Interviewer: Which surface of the target does this binder cover?

Designer: A helical stretch of a DUF1090 domain-containing protein from Enterobacteriaceae, where alanines lie among charged and polar side chains. The binder is a nanobody. Every structure is modelled and every binding effect predicted from those models, with nothing measured.

Interviewer: The target sequence is: MKYSTALALVLLSLSTASQAASLCQQKEQEILREIGYAEKHDNQNRVKGLKKALSEQRANCSDAKLHADHQEKIARQKAEISEREGELAEAKQKGDADKIAKREHKLNEARAELKELEARDY

The starting nanobody is: QVQLQESGGGLVQAGGSLRLSCAASGSISGFYTTTWYRQAPGKQREWVATMGSRGRTYYASSVEGRFTLSRDNAKNTVYLQMNSLKPEDTAVYYCNLRRRGAEYWGQGTQVTVSS

Here is the predicted structure of the unmutated complex.
Amino acid sequence: MKYSTALALVLLSLSTASQAASLCQQKEQEILREIGYAEKHDNQNRVKGLKKALSEQRANCSDAKLHADHQEKIARQKAEISEREGELAEAKQKGDADKIAKREHKLNEARAELKELEARDY
Amino acid sequence: QVQLQESGGGLVQAGGSLRLSCAASGSISGFYTTTWYRQAPGKQREWVATMGSRGRTYYASSVEGRFTLSRDNAKNTVYLQMNSLKPEDTAVYYCNLRRRGAEYWGQGTQVTVSS
């Protein structure tokens, strides 16, 4: 009779945490990309406006503020979804097929917007 | 057409509690949301909490678990219960009411939390 003992190897994986760009850095990079696009298309009025926005961004940005503003947008969108759900429920009680379809469409639009907001960091 | 009156601010020691009120008067009808903001001296205004028209509540991460919204529909009043207060909660608290096509602000109420 052969007895085999299975040795369990505990593999310790070392992962290096990568530093993500701050929210302010991410927003600055977005404005810079928009400037590049506007310059490539010779849209000088848009370039001027974006350069002003860049200057204001560099002077005034706070990661805490961007995070709080994003949380607020999400909360307001969730409140809008709840409102659209109430409107759909009222339409269903009345049995108005055209209103039901319209309210479902608005609710789906609101839910899609929330999904987009939640996919963003700011 | 809609007037908002905040009340309930004051001075409290850290760890204490306050309840703010936002009473709405005037022509109020339909669906509306009520939001609390706060602003400390030298800082940008900060979102605190929102109550949707159907009563769902949402909180900033800095206050979640400590602050609670409630509503008395008969009085058209939203309350912000603030527990476990910290010195960093010191600010002027503003009430905002929003409905389709309109937005209204109160005058603010001072909350001061001493250490």
């Amino acid at each position: 009779m052969k007895y085999s003992t299975a040795l369990a190897l505990v593999l310790l994986s070392l992962s290096t945490a990568s530093q993500a760009a701050s929210l302010c850095q991410q927003k600055e990079q977005e404005i810079l990309r928009e400037i590049g696009y506007a310059e490539k298309h010779d849209n000088q009025n848009r370039v001027k406006g974006l350069k002003k926005a860049l200057s204001e961004q560099r002077a005034n940005c706070s990661d805490a503020k961007l995070h709080a503003d994003h949380q607020e947008k999400i909360a307001r969108q969730k409140a809008e979804i709840s409102e659209r759900e109430g409107e759909l429920a009222e339409a269903k009680q009345k049995g108005d097929a055209d209103k039901i379809a319209k309210r479902e469409h608005k609710l789906n639009e609101a839910r899609a917007e929330l999904k987009e907001l939640e996919a963003r960091d700011y | 057409q809609v007037q908002l009156q905040e009340s309930g601010g004051g001075l409290v020691q850290a760890g204490g509690s306050l309840r703010l009120s936002c009473a709405a008067s005037g022509s109020i009808s339909g669906f509306y949301t009520t939001t609390w903001y706060r602003q400390a001296p030298g800082k940008q205004r900060e979102w605190v909490a929102t109550m949707g028209s159907r009563g769902r509540t949402y909180y900033a991460s800095s206050v979640e678990g400590r602050f609670t919204l409630s509503r008395d529909n008969a009085k058209n009043t939203v309350y912000l219960q603030m527990n476990s207060l910290k010195p960093e909660d010191t600010a002027v608290y503003y009430c905002n009411l929003r409905r389709r096509g309109a937005e209204y602000w109160g005058q603010g109420t001072q909350v001061t939390v001493s250490s």

Numbering runs sequentially along each chain, with no antibody scheme. Each candidate is compared with the parent sequence, the best design so far. What does the CDR3 mutation E103D do?

Designer: It is predicted to bind better and is carried forward. E103 has no stable partner, whereas D103 just reaches target R76. The shorter side chain may place its negative charge better beside that arginine, though the contact is slight.

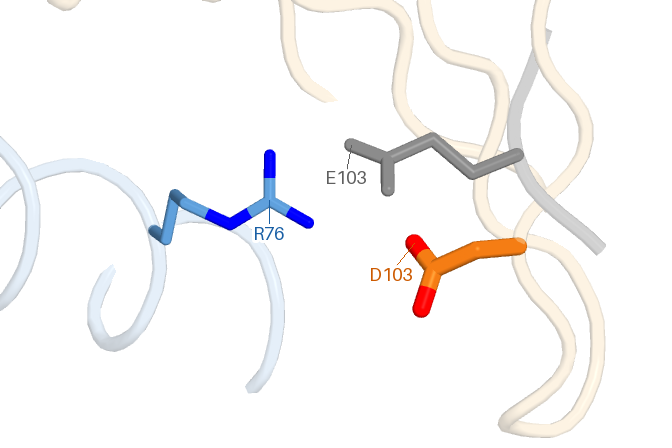
E103D beside target R76, with the old side chain gray, the new one orange and target residues blue. The close-ups each come from a single predicted structure, whose polar contacts are dashed; some don't hold up in repeat predictions, and the text doesn't count them.

Interviewer: What about F31M, in CDR1?

Designer: That candidate ranks worse, so F31 stays. The ring rests against target E83, G86 and E87, while methionine finds no lasting contact. A flat, rigid side chain probably covers this patch better than a flexible one.

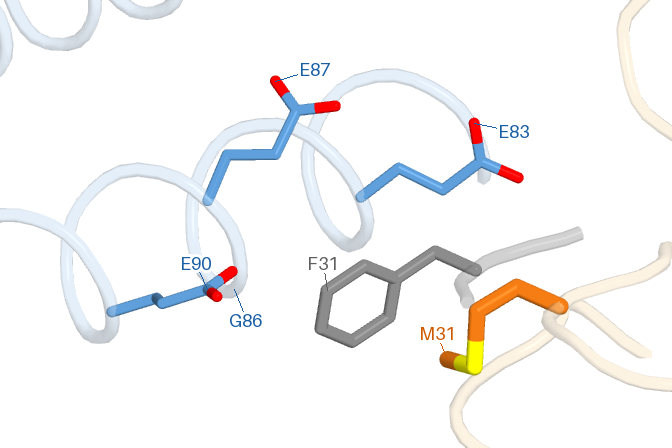
F31M with target E83, G86, E87 and E90.

Interviewer: And T35Q, also in CDR1?

Designer: It is computed to be highly unfavorable and is dropped. T35 hydrogen-bonds to target R76, and with glutamine the nanobody cannot be placed reliably. Glutamine can form hydrogen bonds too, but may be too long for this space.

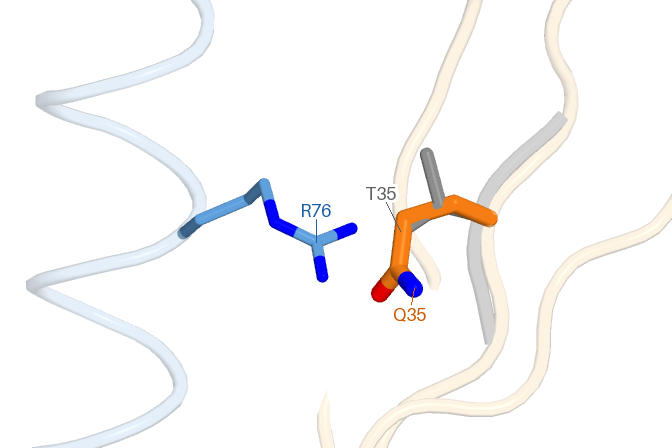
T35Q laid onto the parent pose, near target R76.

Interviewer: How does F31T fare together with Y58F in CDR2?

Designer: The pair is inferior by the score, and neither is kept. T31 trades the ring's packing for a hydrogen bond to target E83. F58 retains tyrosine's contacts with target A75 and K78 and adds A79. Binder S53 also bonds to target E83, and binder R54 moves there from S82. Losing the F31 ring may outweigh these gains, but the two mutations are not separated.

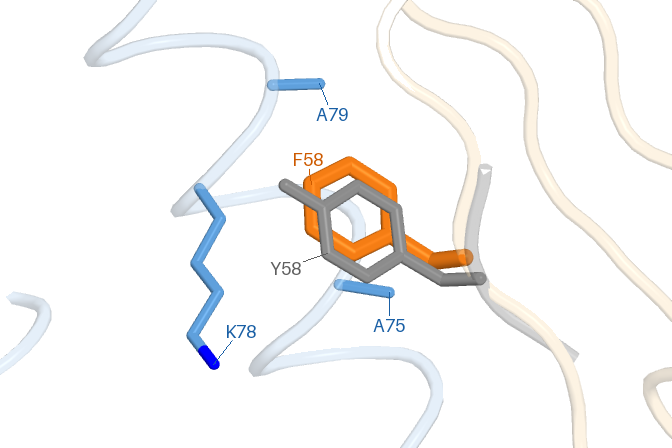
Y58F with target A75, K78 and A79.

Interviewer: What happens with Y32I in CDR1 plus G101S in CDR3?

Designer: This candidate ranks better and becomes the parent sequence. Unlike Y32, I32 grazes target E80, while position 101 has no stable contact either way. The pose shifts: binder S53 gains a hydrogen bond to target E83, and binder S61 bonds to target Q71 through backbone and side chain. Binder F31 and R54 lose their packing on target E83 and S82, respectively. The new seating may explain the gain, which neither mutation can claim alone.

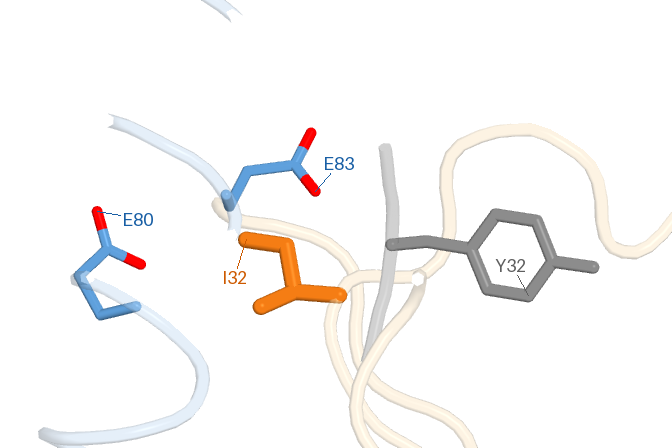
Y32I with target E80 and E83.

Interviewer: What does Y59S do in CDR2?

Designer: It ranks about the same, so Y59 remains. Either residue only brushes target Q71, suggesting that this ring contributes little.

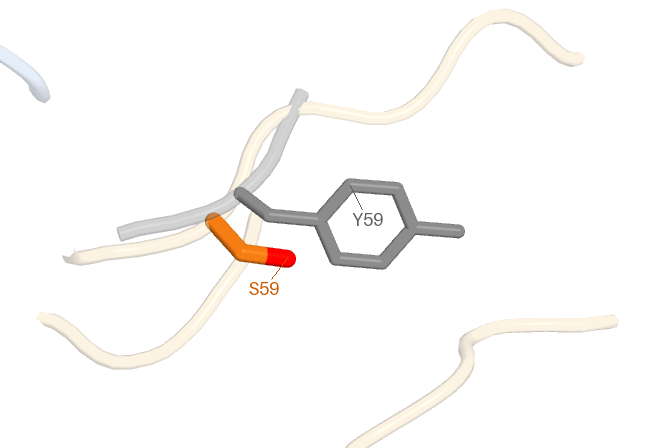
Y59S, with no target residue close enough to draw.

Interviewer: And R98P, in CDR3?

Designer: It is predicted to bind far worse and is discarded. R98 lies against target R76 despite their shared positive charge, and proline leaves no dependable pose. Any relief from repulsion is probably outweighed by lost packing or by proline's constraint on the loop backbone.

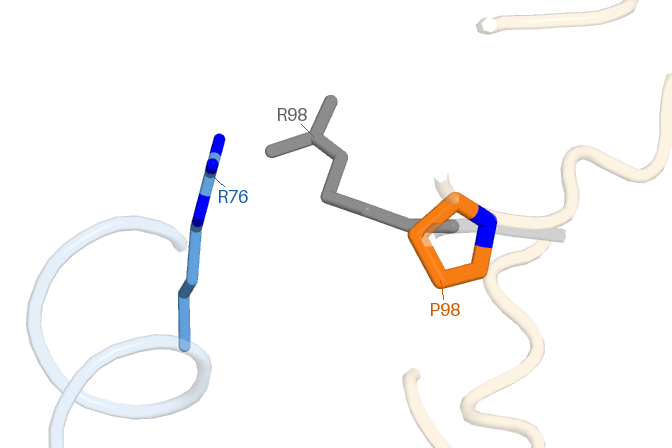
R98P laid onto the parent pose, beside target R76.

Interviewer: What about R100F in the same loop?

Designer: The candidate ranks far worse, and R100 stays. Although near target R84, the arginine forms salt bridges with target E80 and E87. Phenylalanine cannot pair with those acids, which may be why no convincing pose emerges.

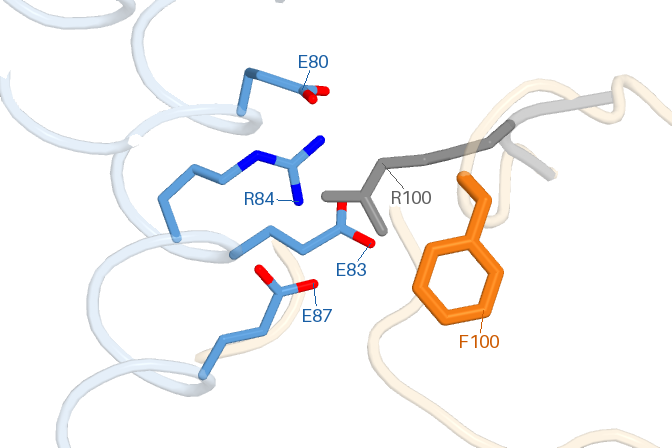
R100F with target E80, E83, R84 and E87.

Interviewer: How does R56D, in CDR2, come out?

Designer: It is superior by the score and joins the parent sequence. R56 has no consistent contact, but D56 hydrogen-bonds to target S82. Binder R54 gains a bond to the target backbone at S82 and packing against G86, and binder Y58 reaches target A79, although binder S61 loses its side-chain bond to target Q71. A short hydrogen-bond acceptor seems to settle CDR2 against the helix.

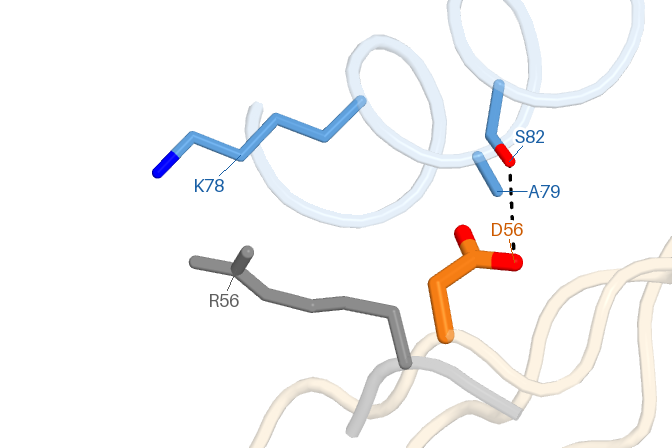
R56D with target K78, A79 and S82.

Interviewer: And G52P, nearby in CDR2?

Designer: That mutation is computed to be unfavorable and is not kept. Proline presses on target A79, which glycine only skims, and binder F31 regains its packing on target E83, G86 and E87. However, binder S53, R54 and D56 all lose their hydrogen bonds to the target. That network apparently matters more than the added packing.

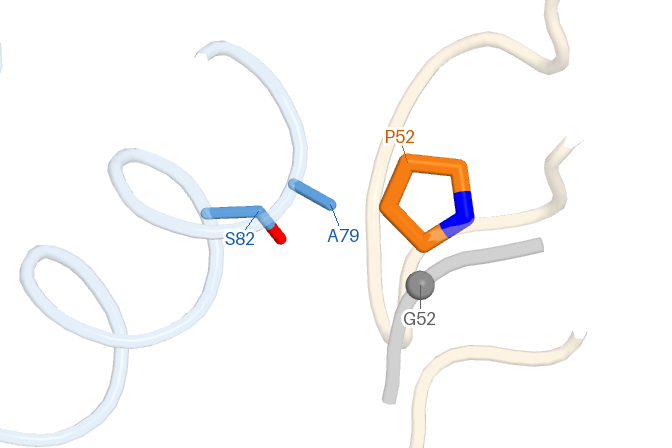
G52P with target A79 and S82.

Interviewer: What comes of combining I32R with Y58L?

Designer: Together they are far inferior by the score, and both are dropped. In the parent sequence, I32 now has no steady partner, while Y58 covers target A75, K78 and A79. The candidate has no trustworthy pose. Losing the ring, adding a long charged side chain, or both could be responsible.

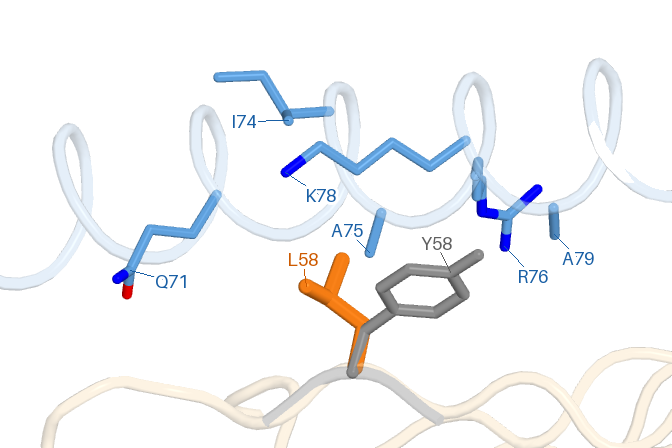
Y58L laid onto the parent pose, with target residues including A75, K78 and A79.

Interviewer: What about D56G?

Designer: It is predicted to bind worse, so D56 stays. Glycine gives up the hydrogen bond to target S82 and offers no contact in return, which supports a role for the aspartate itself beyond removing the original arginine.

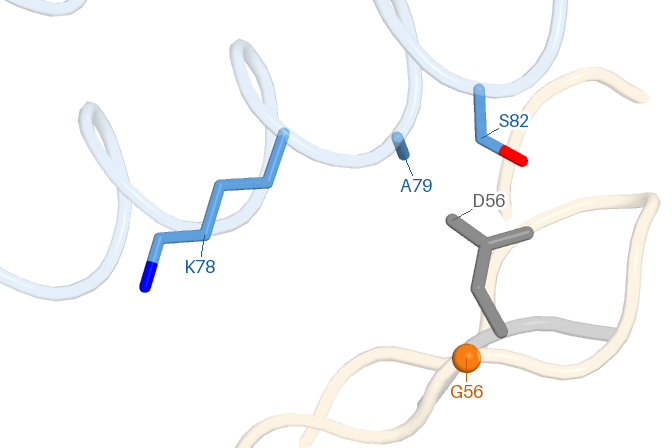
D56G with target K78, A79 and S82.

Interviewer: And I32V, back in CDR1?

Designer: The ranking is essentially unchanged, and I32 is retained. Valine makes a faint contact with target E83 that isoleucine lacks, while binder S53 loses its bond to that glutamate. That bond alone seems dispensable here.

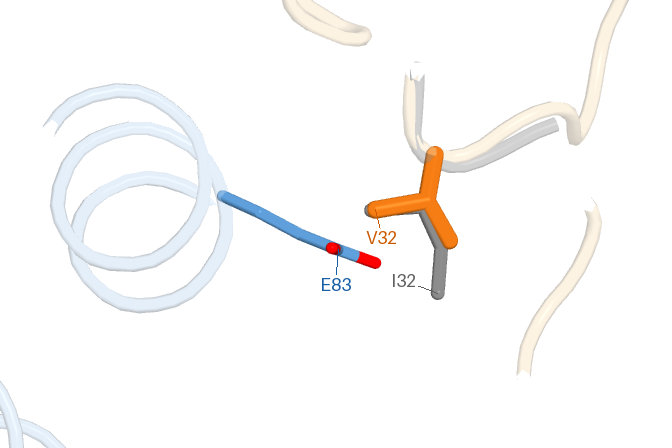
I32V beside target E83.

Interviewer: What does R54Q do in CDR2?

Designer: It is computed to be roughly neutral, so R54 stays. Arginine bonds to the target backbone at S82 and lies against G86, whereas glutamine simply rests on S82. Either arrangement appears adequate.

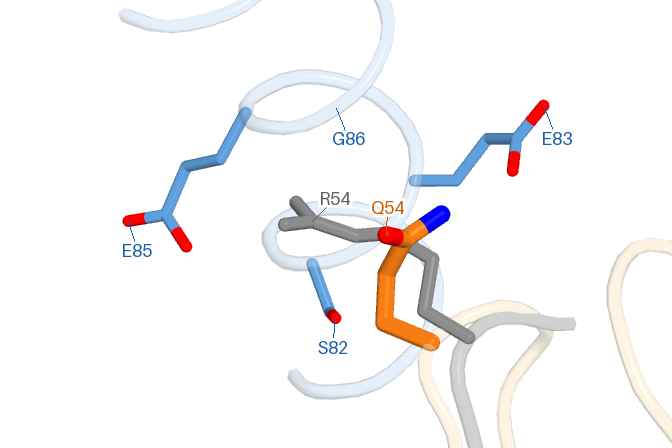
R54Q with target S82, E83, E85 and G86.

Interviewer: How about I32L?

Designer: It is level with the parent sequence by the score and is not adopted. Leucine adds packing against target E83 without a clear benefit. Isoleucine, valine and leucine look interchangeable here.

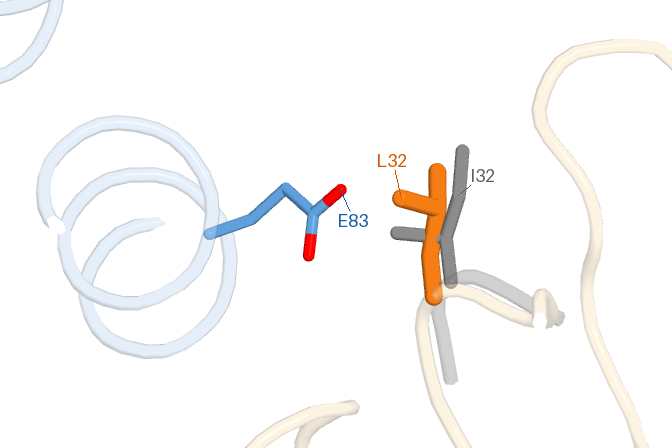
I32L beside target E83.

Interviewer: And its CDR1 neighbor, T33S?

Designer: This candidate is predicted to bind about as well, and T33 remains. Threonine's light touch on target A79 disappears with serine, so the extra methyl group probably adds little.

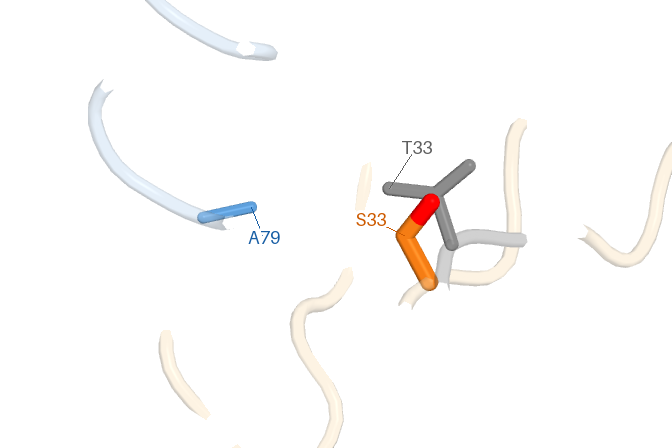
T33S beside target A79.

Interviewer: What happens with D56Y?

Designer: It ranks worse and is set aside. Tyrosine merely grazes target S82, losing aspartate's hydrogen bond. Binder R54 leaves target G86 for packing on S82 and a salt bridge with E85. Binder S61 regains its bond to target Q71, and binder Y58 loses target A79. As with arginine and glycine at position 56, the missing bond to S82 is a plausible cause.

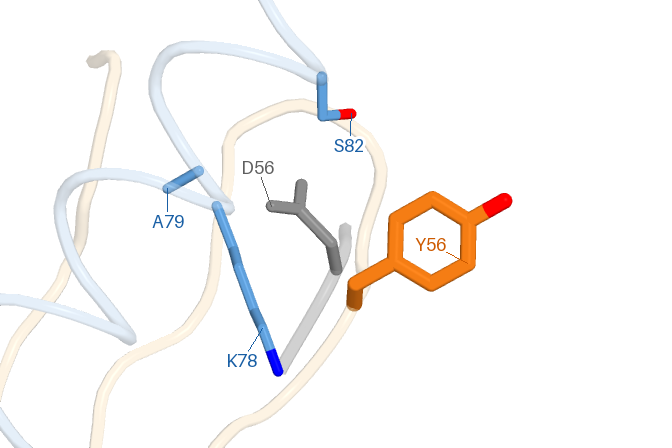
D56Y with target K78, A79 and S82.

Interviewer: And T33L together with Y58V?

Designer: The pair is computed to be strongly unfavorable and is rejected. The nanobody adopts a different pose. Position 33 moves from target A79 to D63, H67 and Y122, and position 58 from target A75, K78 and A79 to A64, K65 and A68. Added bulk at 33 or the missing ring at 58 could undermine the original fit.

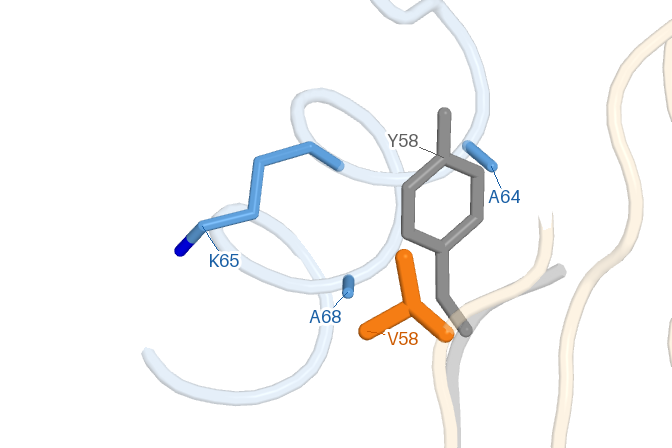
Y58V with target A64, K65 and A68, the old binder laid onto the new pose.

Interviewer: Which design is best overall?

Designer: The one carrying Y32I, R56D, G101S and E103D. It ranks far better than the start, and its predicted interface is moderately confident.

Its sequence is: QVQLQESGGGLVQAGGSLRLSCAASGSISGFITTTWYRQAPGKQREWVATMGSRGDTYYASSVEGRFTLSRDNAKNTVYLQMNSLKPEDTAVYYCNLRRRSADYWGQGTQVTVSS

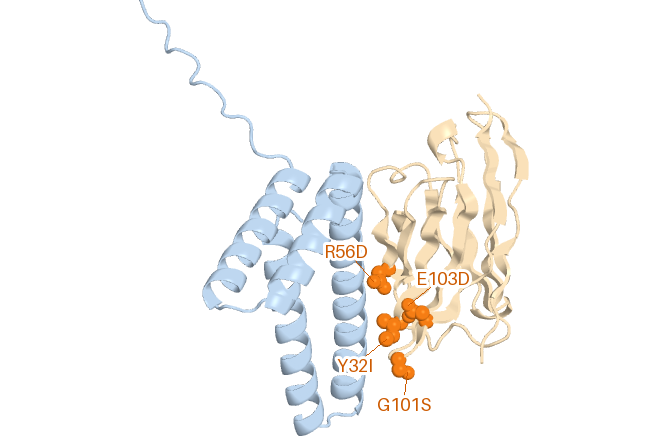
The final complex, with the target pale blue, the binder pale orange and side chains that differ from the start as orange spheres.

Interviewer: So what does this target want from a binder?

Designer: The predictions favor aromatic packing along the helix, flanked by well-placed polar groups. In the framework, Y37 hydrogen-bonds to target E72 and R76, W47 covers target Q71, E72 and A75, and Q44 and R45 meet target K65, though no candidate tests those positions.

In CDR2, they favor aspartate at 56 for target S82, and glycine over proline at 52. A ring at 58 seems to suit target A75, K78 and A79, but it is only ever changed alongside another mutation. In CDR1, they prefer the short T35 beside target R76, and phenylalanine over methionine at 31, at least in the earlier pose. In CDR3, they favor R98 and D103 near target R76, and R100 for target E80 and E87.

Binder positions 32, 33, 54 and 59 tolerate the single substitutions tried. The changes to avoid are proline at 52 or 98, glutamine at 35, phenylalanine at 100, and trading the hydrogen bond from D56 for contacts elsewhere.